# Side-chain swaps in a nanobody against RsfS

The target was the ribosomal silencing factor RsfS from Bacillota.

Target sequence: MTQVHNNLPEWVAEAASDKKARDIVIMDMQGISMVTDYFVICSANSTTQVQAIAEHMEEKMRERGIKTYHREGYREARWILIDFGTCIAHIFVEEDRRFYNLERLWNDAAQRVYEA

Starting nanobody, numbered sequentially along the chain: QVQLQESGGGLVQAGGSLRLSCAASGRTFIINGMGWFRQAPGKEREFVATIKWSSGTTYYTDSVKGRFTISRDNAKNTVYLQMNSLKPDDTAVYYCAAQLEKNAPPPFKLYYQYWGQGTQVTVSS

In silico complex, binder last:
Amino acid sequence: MTQVHNNLPEWVAEAASDKKARDIVIMDMQGISMVTDYFVICSANSTTQVQAIAEHMEEKMRERGIKTYHREGYREARWILIDFGTCIAHIFVEEDRRFYNLERLWNDAAQRVYEA
Amino acid sequence: QVQLQESGGGLVQAGGSLRLSCAASGRTFIINGMGWFRQAPGKEREFVATIKWSSGTTYYTDSVKGRFTISRDNAKNTVYLQMNSLKPDDTAVYYCAAQLEKNAPPPFKLYYQYWGQGTQVTVSS
Repeated sequence: MTQVHNNLPEWVAEAASDKKARDIVIMDMQGISMVTDYFVICSANSTTQVQAIAEHMEEKMRERGIKTYHREGYREARWILIDFGTCIAHIFVEEDRRFYNLERLWNDAAQRVYEA
Repeated sequence: QVQLQESGGGLVQAGGSLRLSCAASGRTFIINGMGWFRQAPGKEREFVATIKWSSGTTYYTDSVKGRFTISRDNAKNTVYLQMNSLKPDDTAVYYCAAQLEKNAPPPFKLYYQYWGQGTQVTVSS
């Protein structure tokens, strides 16, 4: 039921795109993950850019009244997790994205590339 | 439904070693990974290491690679953290934690549903 879904993954992905995140992927985790309905996965070339993407996501979601429930990994910024409730953002430096490869580990989830 | 009990903490000189243990009890068959986090005073609890229960695959935070080794004993439902070449910066309360999801990301507290009470490790200079 697409009308039941709000646009949260799209808004998170748009915020990532605003800060030039690479390879933005939305994964439908419904019925698959115990903790959320969607992942938004993206990467950047530096820990500074990873932090900037994370901050921008939080700012844009706050403007929409969407609470950040949890944020982890911000200080090292090689892999930041932001929990927006029904959507979790994963923001990586590129090396760590390839190493952990969430897209492959969760390959039974429907996935699509976000294009602005 | 799962209880975790740490042991093996203590005071050690820099350069020394300690071995932490974490025994799981209760409905242990639901566990798919176990690991360690640590929390220094005034700091956020941070990831140290995780081992996946079935595969034995291990993950470590960068600051402990080459010094710490996580291992498991499936018969005892126990994980161990062998800590070598300890530094004062390793001083913290060490918490054992368990993951229920098979593919759960290793470094994030969000993906650990059960936690121990913690054991203090103090490394003197």

All structures and binding effects described here were predicted by computation, with no experimental measurements.

## 1. P to A at position 105

The first variant swapped P to A at position 105, in the binder's CDR3, where the proline rested against target W79. Against the starting design, it lost heavily on predicted affinity.

The model could no longer place the nanobody reliably, so there were no new contacts to interpret. Proline both restricts the backbone and offers a ring that can stack on tryptophan. Alanine probably gave up both advantages. The starting design remained the incumbent, the best design so far.

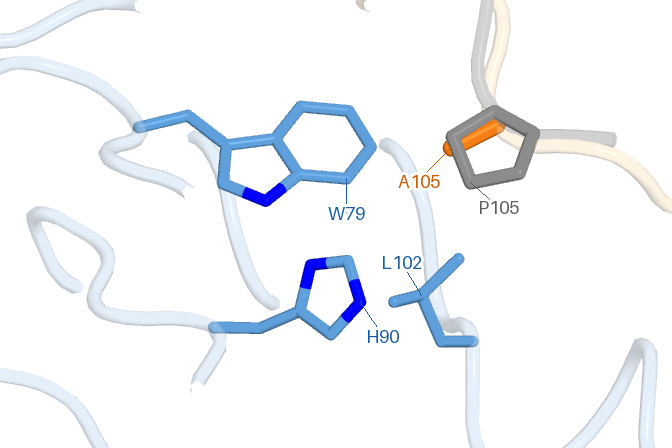
P to A at position 105 beside target W79, H90 and L102, with the old side chain in gray, the new one in orange and target residues in blue. Only one of the repeated predictions is pictured each time, with dashes for its possible hydrogen bonds; the text goes by what most predictions agree on, which may be fewer bonds.

## 2. F to L at position 108

Binder F108, also in CDR3, lay against E72, W79 and L81 on the target's strands. This variant swapped it for leucine. Per the model, the swap probably lowered affinity by a large margin, and it was dropped.

No dependable binding arrangement emerged. Leucine is hydrophobic but lacks phenylalanine's flat face, which suggested that this patch needed more than a nonpolar side chain.

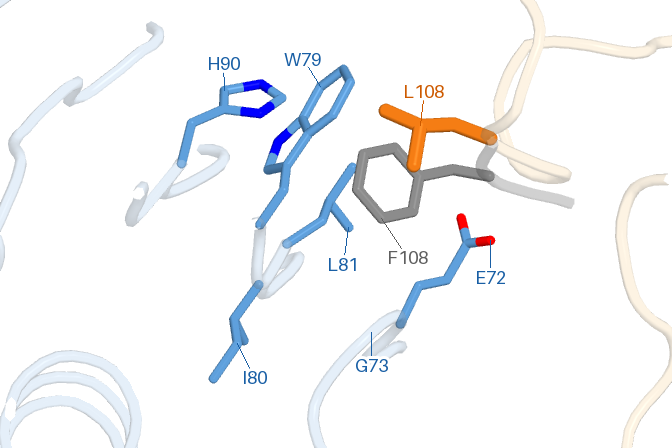
F to L at position 108, with target E72, W79 and L81.

## 3. F to V at position 108

The same binder phenylalanine, in contact with target E72, W79 and L81, was changed to valine. In terms of predicted binding, this was a large step backward from the incumbent.

The nanobody's placement was again uncertain. Valine is shorter than leucine and branches next to the backbone, so it was probably unable to span the surface that the ring had covered. F108 stayed.

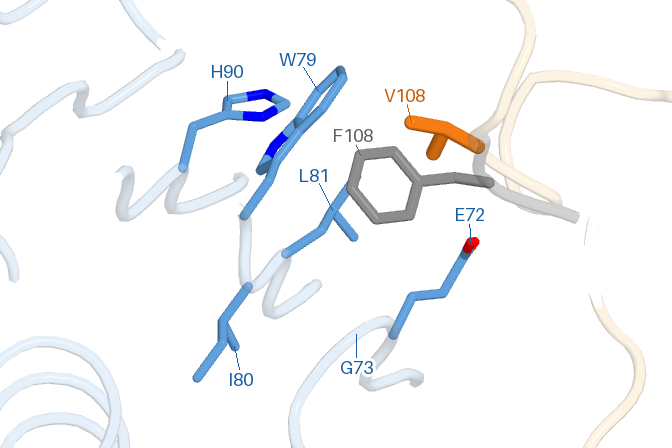
F to V at position 108, with target E72, W79 and L81.

## 4. Y to L at position 111

Further along CDR3, binder Y111 touched the hydrophobic target residues V35 and L81. It was swapped for leucine. Against the incumbent, the variant lost badly on predicted affinity and was set aside.

The model did not settle on a trustworthy complex. Although leucine suits such neighbors chemically, it may have lacked the reach and flat shape of the aromatic ring.

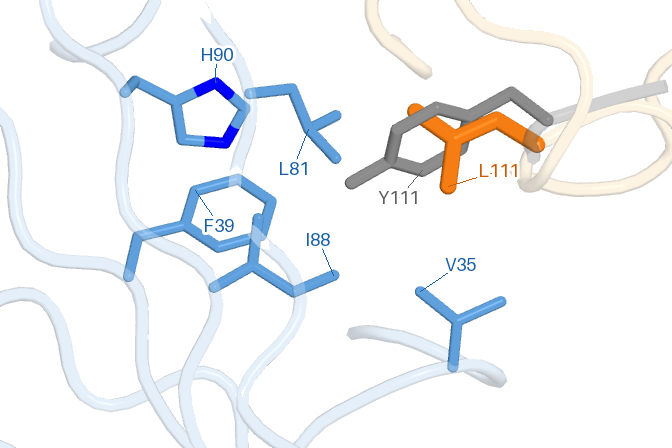
Y to L at position 111, with target V35, F39 and L81.

## 5. K to R at position 52

This variant swapped K to R at position 52, in the binder's CDR2, where the lysine made no consistent contact with the target. Per the model, the swap probably boosted affinity, and the variant became the incumbent.

Arginine kept the positive charge and made no lasting target contact either. The contacts therefore did not explain the gain, although an indirect effect on the binder's loops was possible.

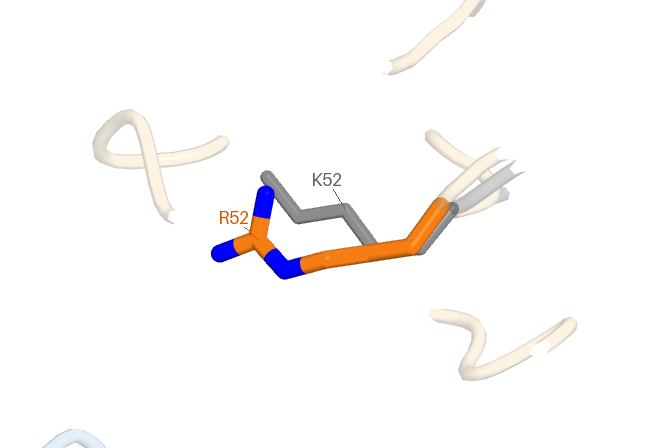
K to R at position 52, with no target residue near enough to be drawn.

## 6. N to G at position 103

On the new incumbent, N103 in the binder's CDR3 sat against target L105 and W106. It was swapped for glycine. In terms of predicted binding, this was a large step backward, and the asparagine was kept.

Glycine only grazed those target residues. Removing the side chain probably cost useful contact surface, and glycine's backbone freedom may also have loosened the loop.

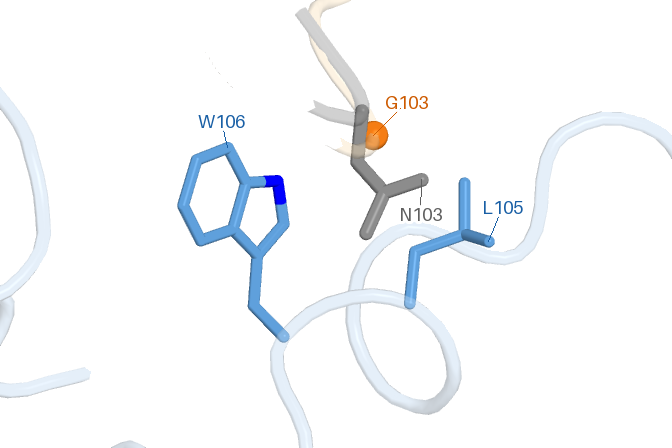
N to G at position 103, with target L105 and W106.

## 7. P to S at position 107

Binder P107, another CDR3 proline leaning on target W79, was changed to serine. Against the incumbent, the variant lost on predicted affinity and was not carried forward.

Serine merely brushed target E72 and W79. A small, polar side chain was probably a poorer partner for tryptophan than the proline ring, and it would have done less to hold the loop's shape.

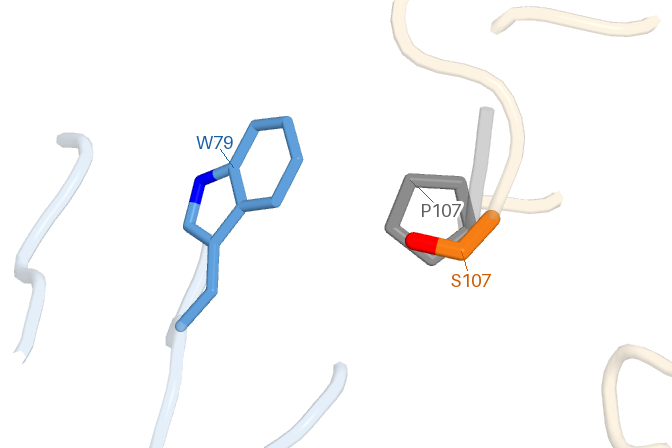
P to S at position 107, with target W79.

## 8. F to L at position 108, with R52 present

F to L at position 108 was tried again, now in a binder carrying R52. The phenylalanine still met target E72, W79 and L81. Per the model, the swap probably lowered affinity sharply, and it was rejected.

As before, the complex could not be modelled with confidence. Whatever R52 contributed, it apparently could not make up for the missing ring.

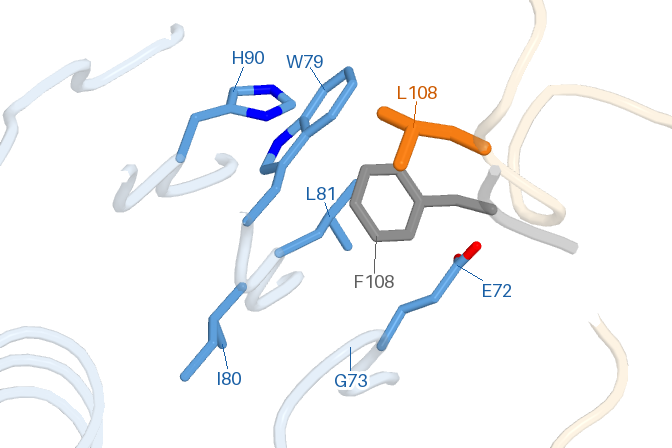
F to L at position 108 in the R52 binder, with target E72, W79 and L81.

## 9. F to W at position 108

This variant put tryptophan in place of binder F108, the ring lying across target E72, W79 and L81. In terms of predicted binding, it was a large step backward from the incumbent, so phenylalanine stayed.

Tryptophan kept those contacts and also reached target G73. Nearby, binder P105 gained a contact with target L102, while binder P106 lost one with target W79. The larger ring may have nudged the loop out of its preferred fit. Together with leucine and valine, it suggested a site matched to phenylalanine in both size and shape.

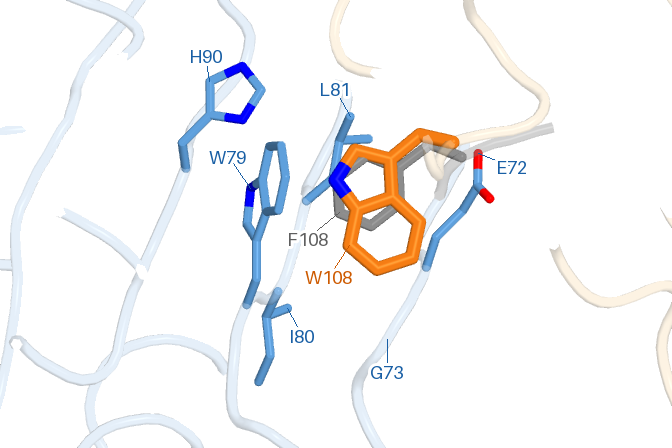
F to W at position 108, with target E72, G73, W79 and L81.

## 10. Y to F at position 111

Binder Y111, which touched target V35 and L81, was swapped for phenylalanine, removing only its hydroxyl. Against the incumbent, the variant won on predicted affinity. It became the new incumbent, carrying both R52 and F111.

The ring kept its old partners and added target F39, while binder Q113 came into contact with target M34. Burying a hydroxyl without a hydrogen-bond partner is costly, so its removal probably let the ring settle better among these nonpolar residues. Unlike leucine, phenylalanine preserved the aromatic shape.

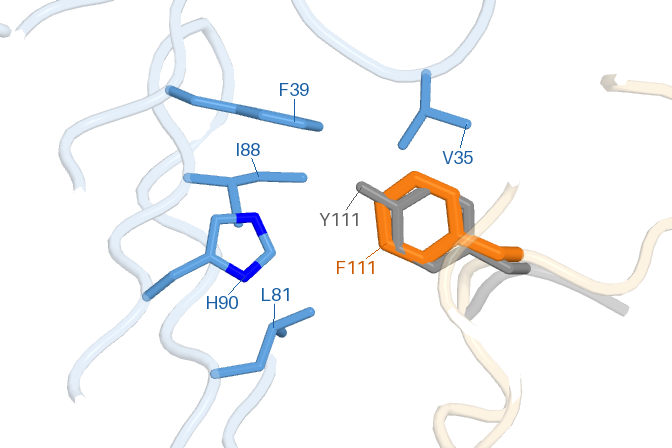
Y to F at position 111, with target V35, F39 and L81.

## 11. P to M at position 106

Binder P106, the middle of three consecutive CDR3 prolines, touched target W79 and Y100. It was changed to methionine. Per the model, the swap probably lowered affinity, and the incumbent stood.

Methionine kept the contact with target Y100 but lost W79. A compact, rigid ring seemed better suited than a long, flexible chain to meeting both aromatic residues at once.

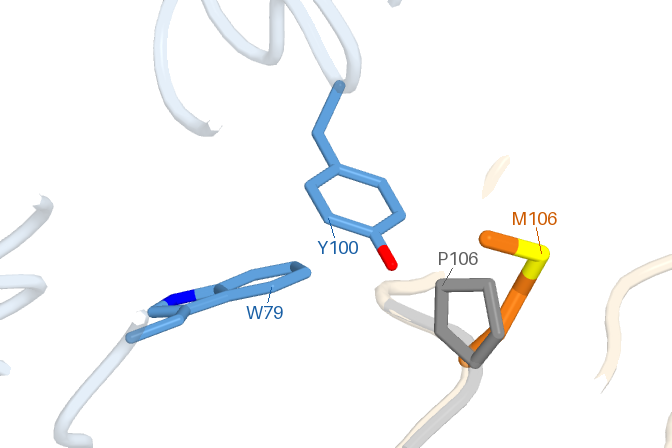
P to M at position 106, with target W79 and Y100.

## 12. A to T at position 104

This variant swapped A to T at position 104 in CDR3, where the binder's alanine made only slight contact with target W106. In terms of predicted binding, it was a large step backward, and alanine was retained.

Threonine pressed more closely against target W106, but contacts disappeared elsewhere: binder E101 with target W106, binder L110 with target V35, and binder Q113 with target M34. The bulkier, branched side chain probably shifted the loop, so that one closer contact came at the expense of the wider fit.

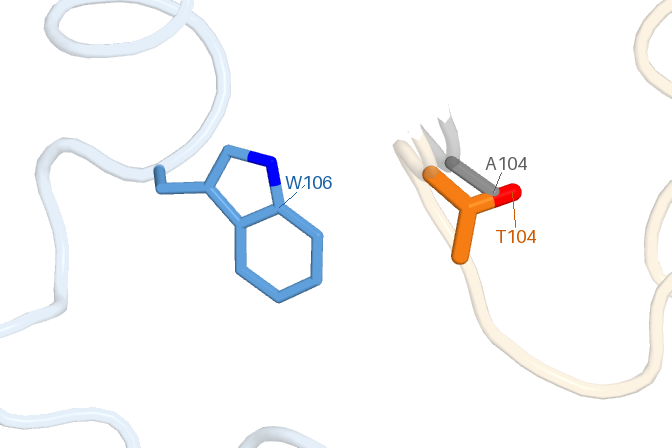
A to T at position 104, with target W106.

## 13. L to R at position 110

Binder L110, in CDR3, nestled among target V35, L81, D83 and I88, and its backbone hydrogen-bonded to target E72. It was swapped for arginine. Against the incumbent, the variant roughly tied on predicted affinity, so leucine stayed.

Arginine formed a salt bridge with target D83 and a hydrogen bond to the backbone of target V35, while keeping the V35 contact and the bond to E72. However, it no longer touched target L81 or I88. Binder K109 also lost its salt bridge with target E72, and binder D62 came near the like-charged target E76. The polar gains and these costs probably cancelled out.

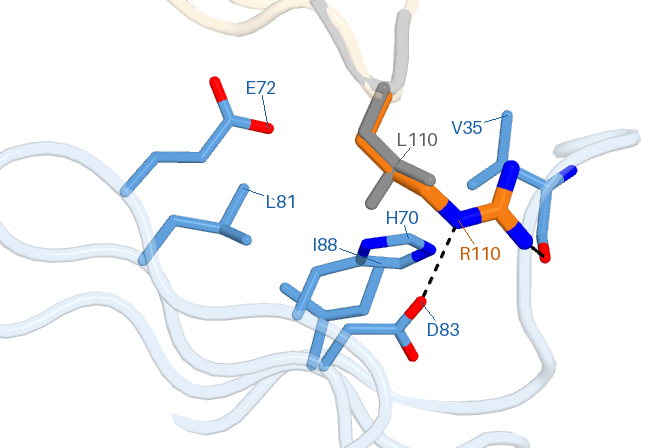
L to R at position 110, with target V35, E72, L81, D83 and I88.

## 14. N to G at position 103, with F111 present

N to G at position 103 was repeated on the incumbent carrying R52 and F111. Here the binder's asparagine lay against target L105 and W106. Its side chain hydrogen-bonded to the backbone of target L105, and its own backbone bonded to target W106. Per the model, the swap probably lowered affinity, and it was dropped.

Glycine retained only the backbone bond to target W106, which needed no side chain. The predicted loss was less severe than in variant 6, but both results suggested that the asparagine side chain helped secure this part of the loop.

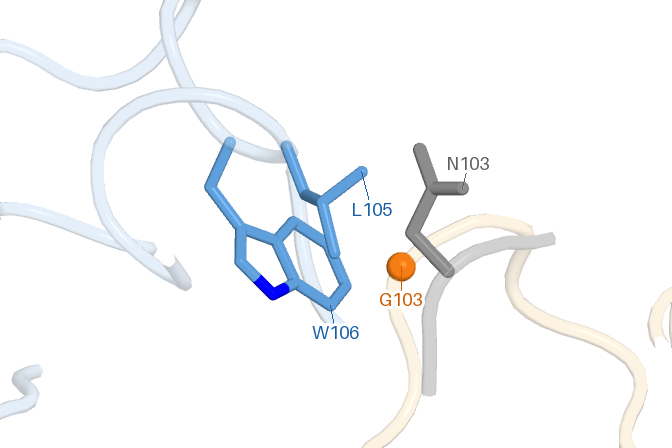
N to G at position 103 in the F111 binder, with target L105 and W106.

## 15. F to I at position 111

Binder F111, whose ring met target V35, F39 and L81, was changed to isoleucine. In terms of predicted binding, this was a large step backward from the incumbent, and phenylalanine was kept.

The model found no reliable placement for the nanobody. Isoleucine thus fared as leucine had, whereas tyrosine and phenylalanine both supported a modelled complex. The site probably needed a flat aromatic ring, preferably one without a polar tip.

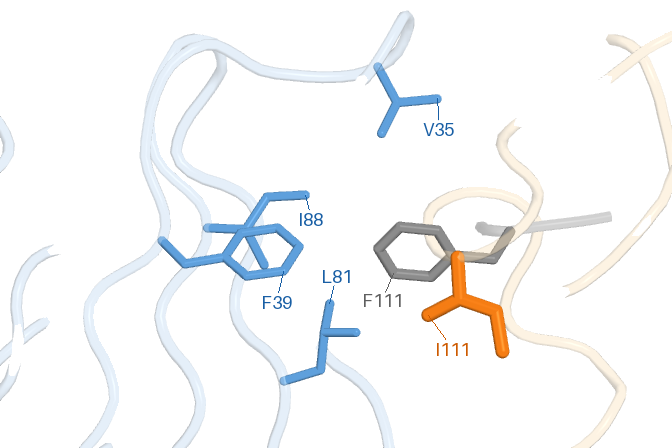
F to I at position 111, with target V35, F39 and L81.

## The final design and what the target favored

The best design overall was variant 10, which carried K to R at position 52 and Y to F at position 111. Its predicted binding was far better than that of the starting design, and its interface was modelled with confidence.

Final nanobody: QVQLQESGGGLVQAGGSLRLSCAASGRTFIINGMGWFRQAPGKEREFVATIRWSSGTTYYTDSVKGRFTISRDNAKNTVYLQMNSLKPDDTAVYYCAAQLEKNAPPPFKLFYQYWGQGTQVTVSS

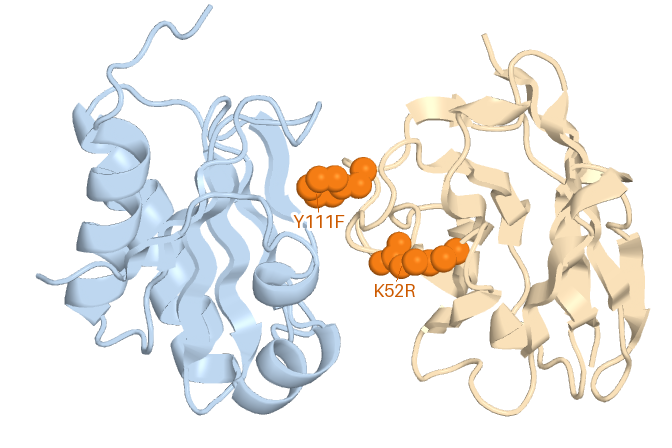
The whole final complex, with the target in pale blue, the binder in pale orange and the side chains that differ from the start as orange spheres.

CDR3 carried most of the modelled interface. The predictions favored phenylalanine at binder position 108, against target E72, W79 and L81, and at position 111, against target V35, F39 and L81. They favored prolines at binder positions 105 to 107 around target W79, asparagine at 103 beside target L105 and W106, and a small alanine at 104. Position 110 accepted either leucine's nonpolar contacts or arginine's salt bridge with target D83. Arginine was preferred to lysine at 52, for reasons the contacts did not reveal.

Other contacts were never tested by a swap. Binder Y59 met target F99 and Y100, binder L100 and Q113 touched target M34, binder E101 hydrogen-bonded to target S33 and the M34 backbone, and binder K109 formed a salt bridge with target E72.

The predictions argued against branched aliphatic residues at binder positions 108 and 111, extra bulk at 104 or 108, glycine at 103, and the loss of any of the three prolines. Overall, they favored a stiff CDR3 that presented closely fitting rings to the target's hydrophobic surface.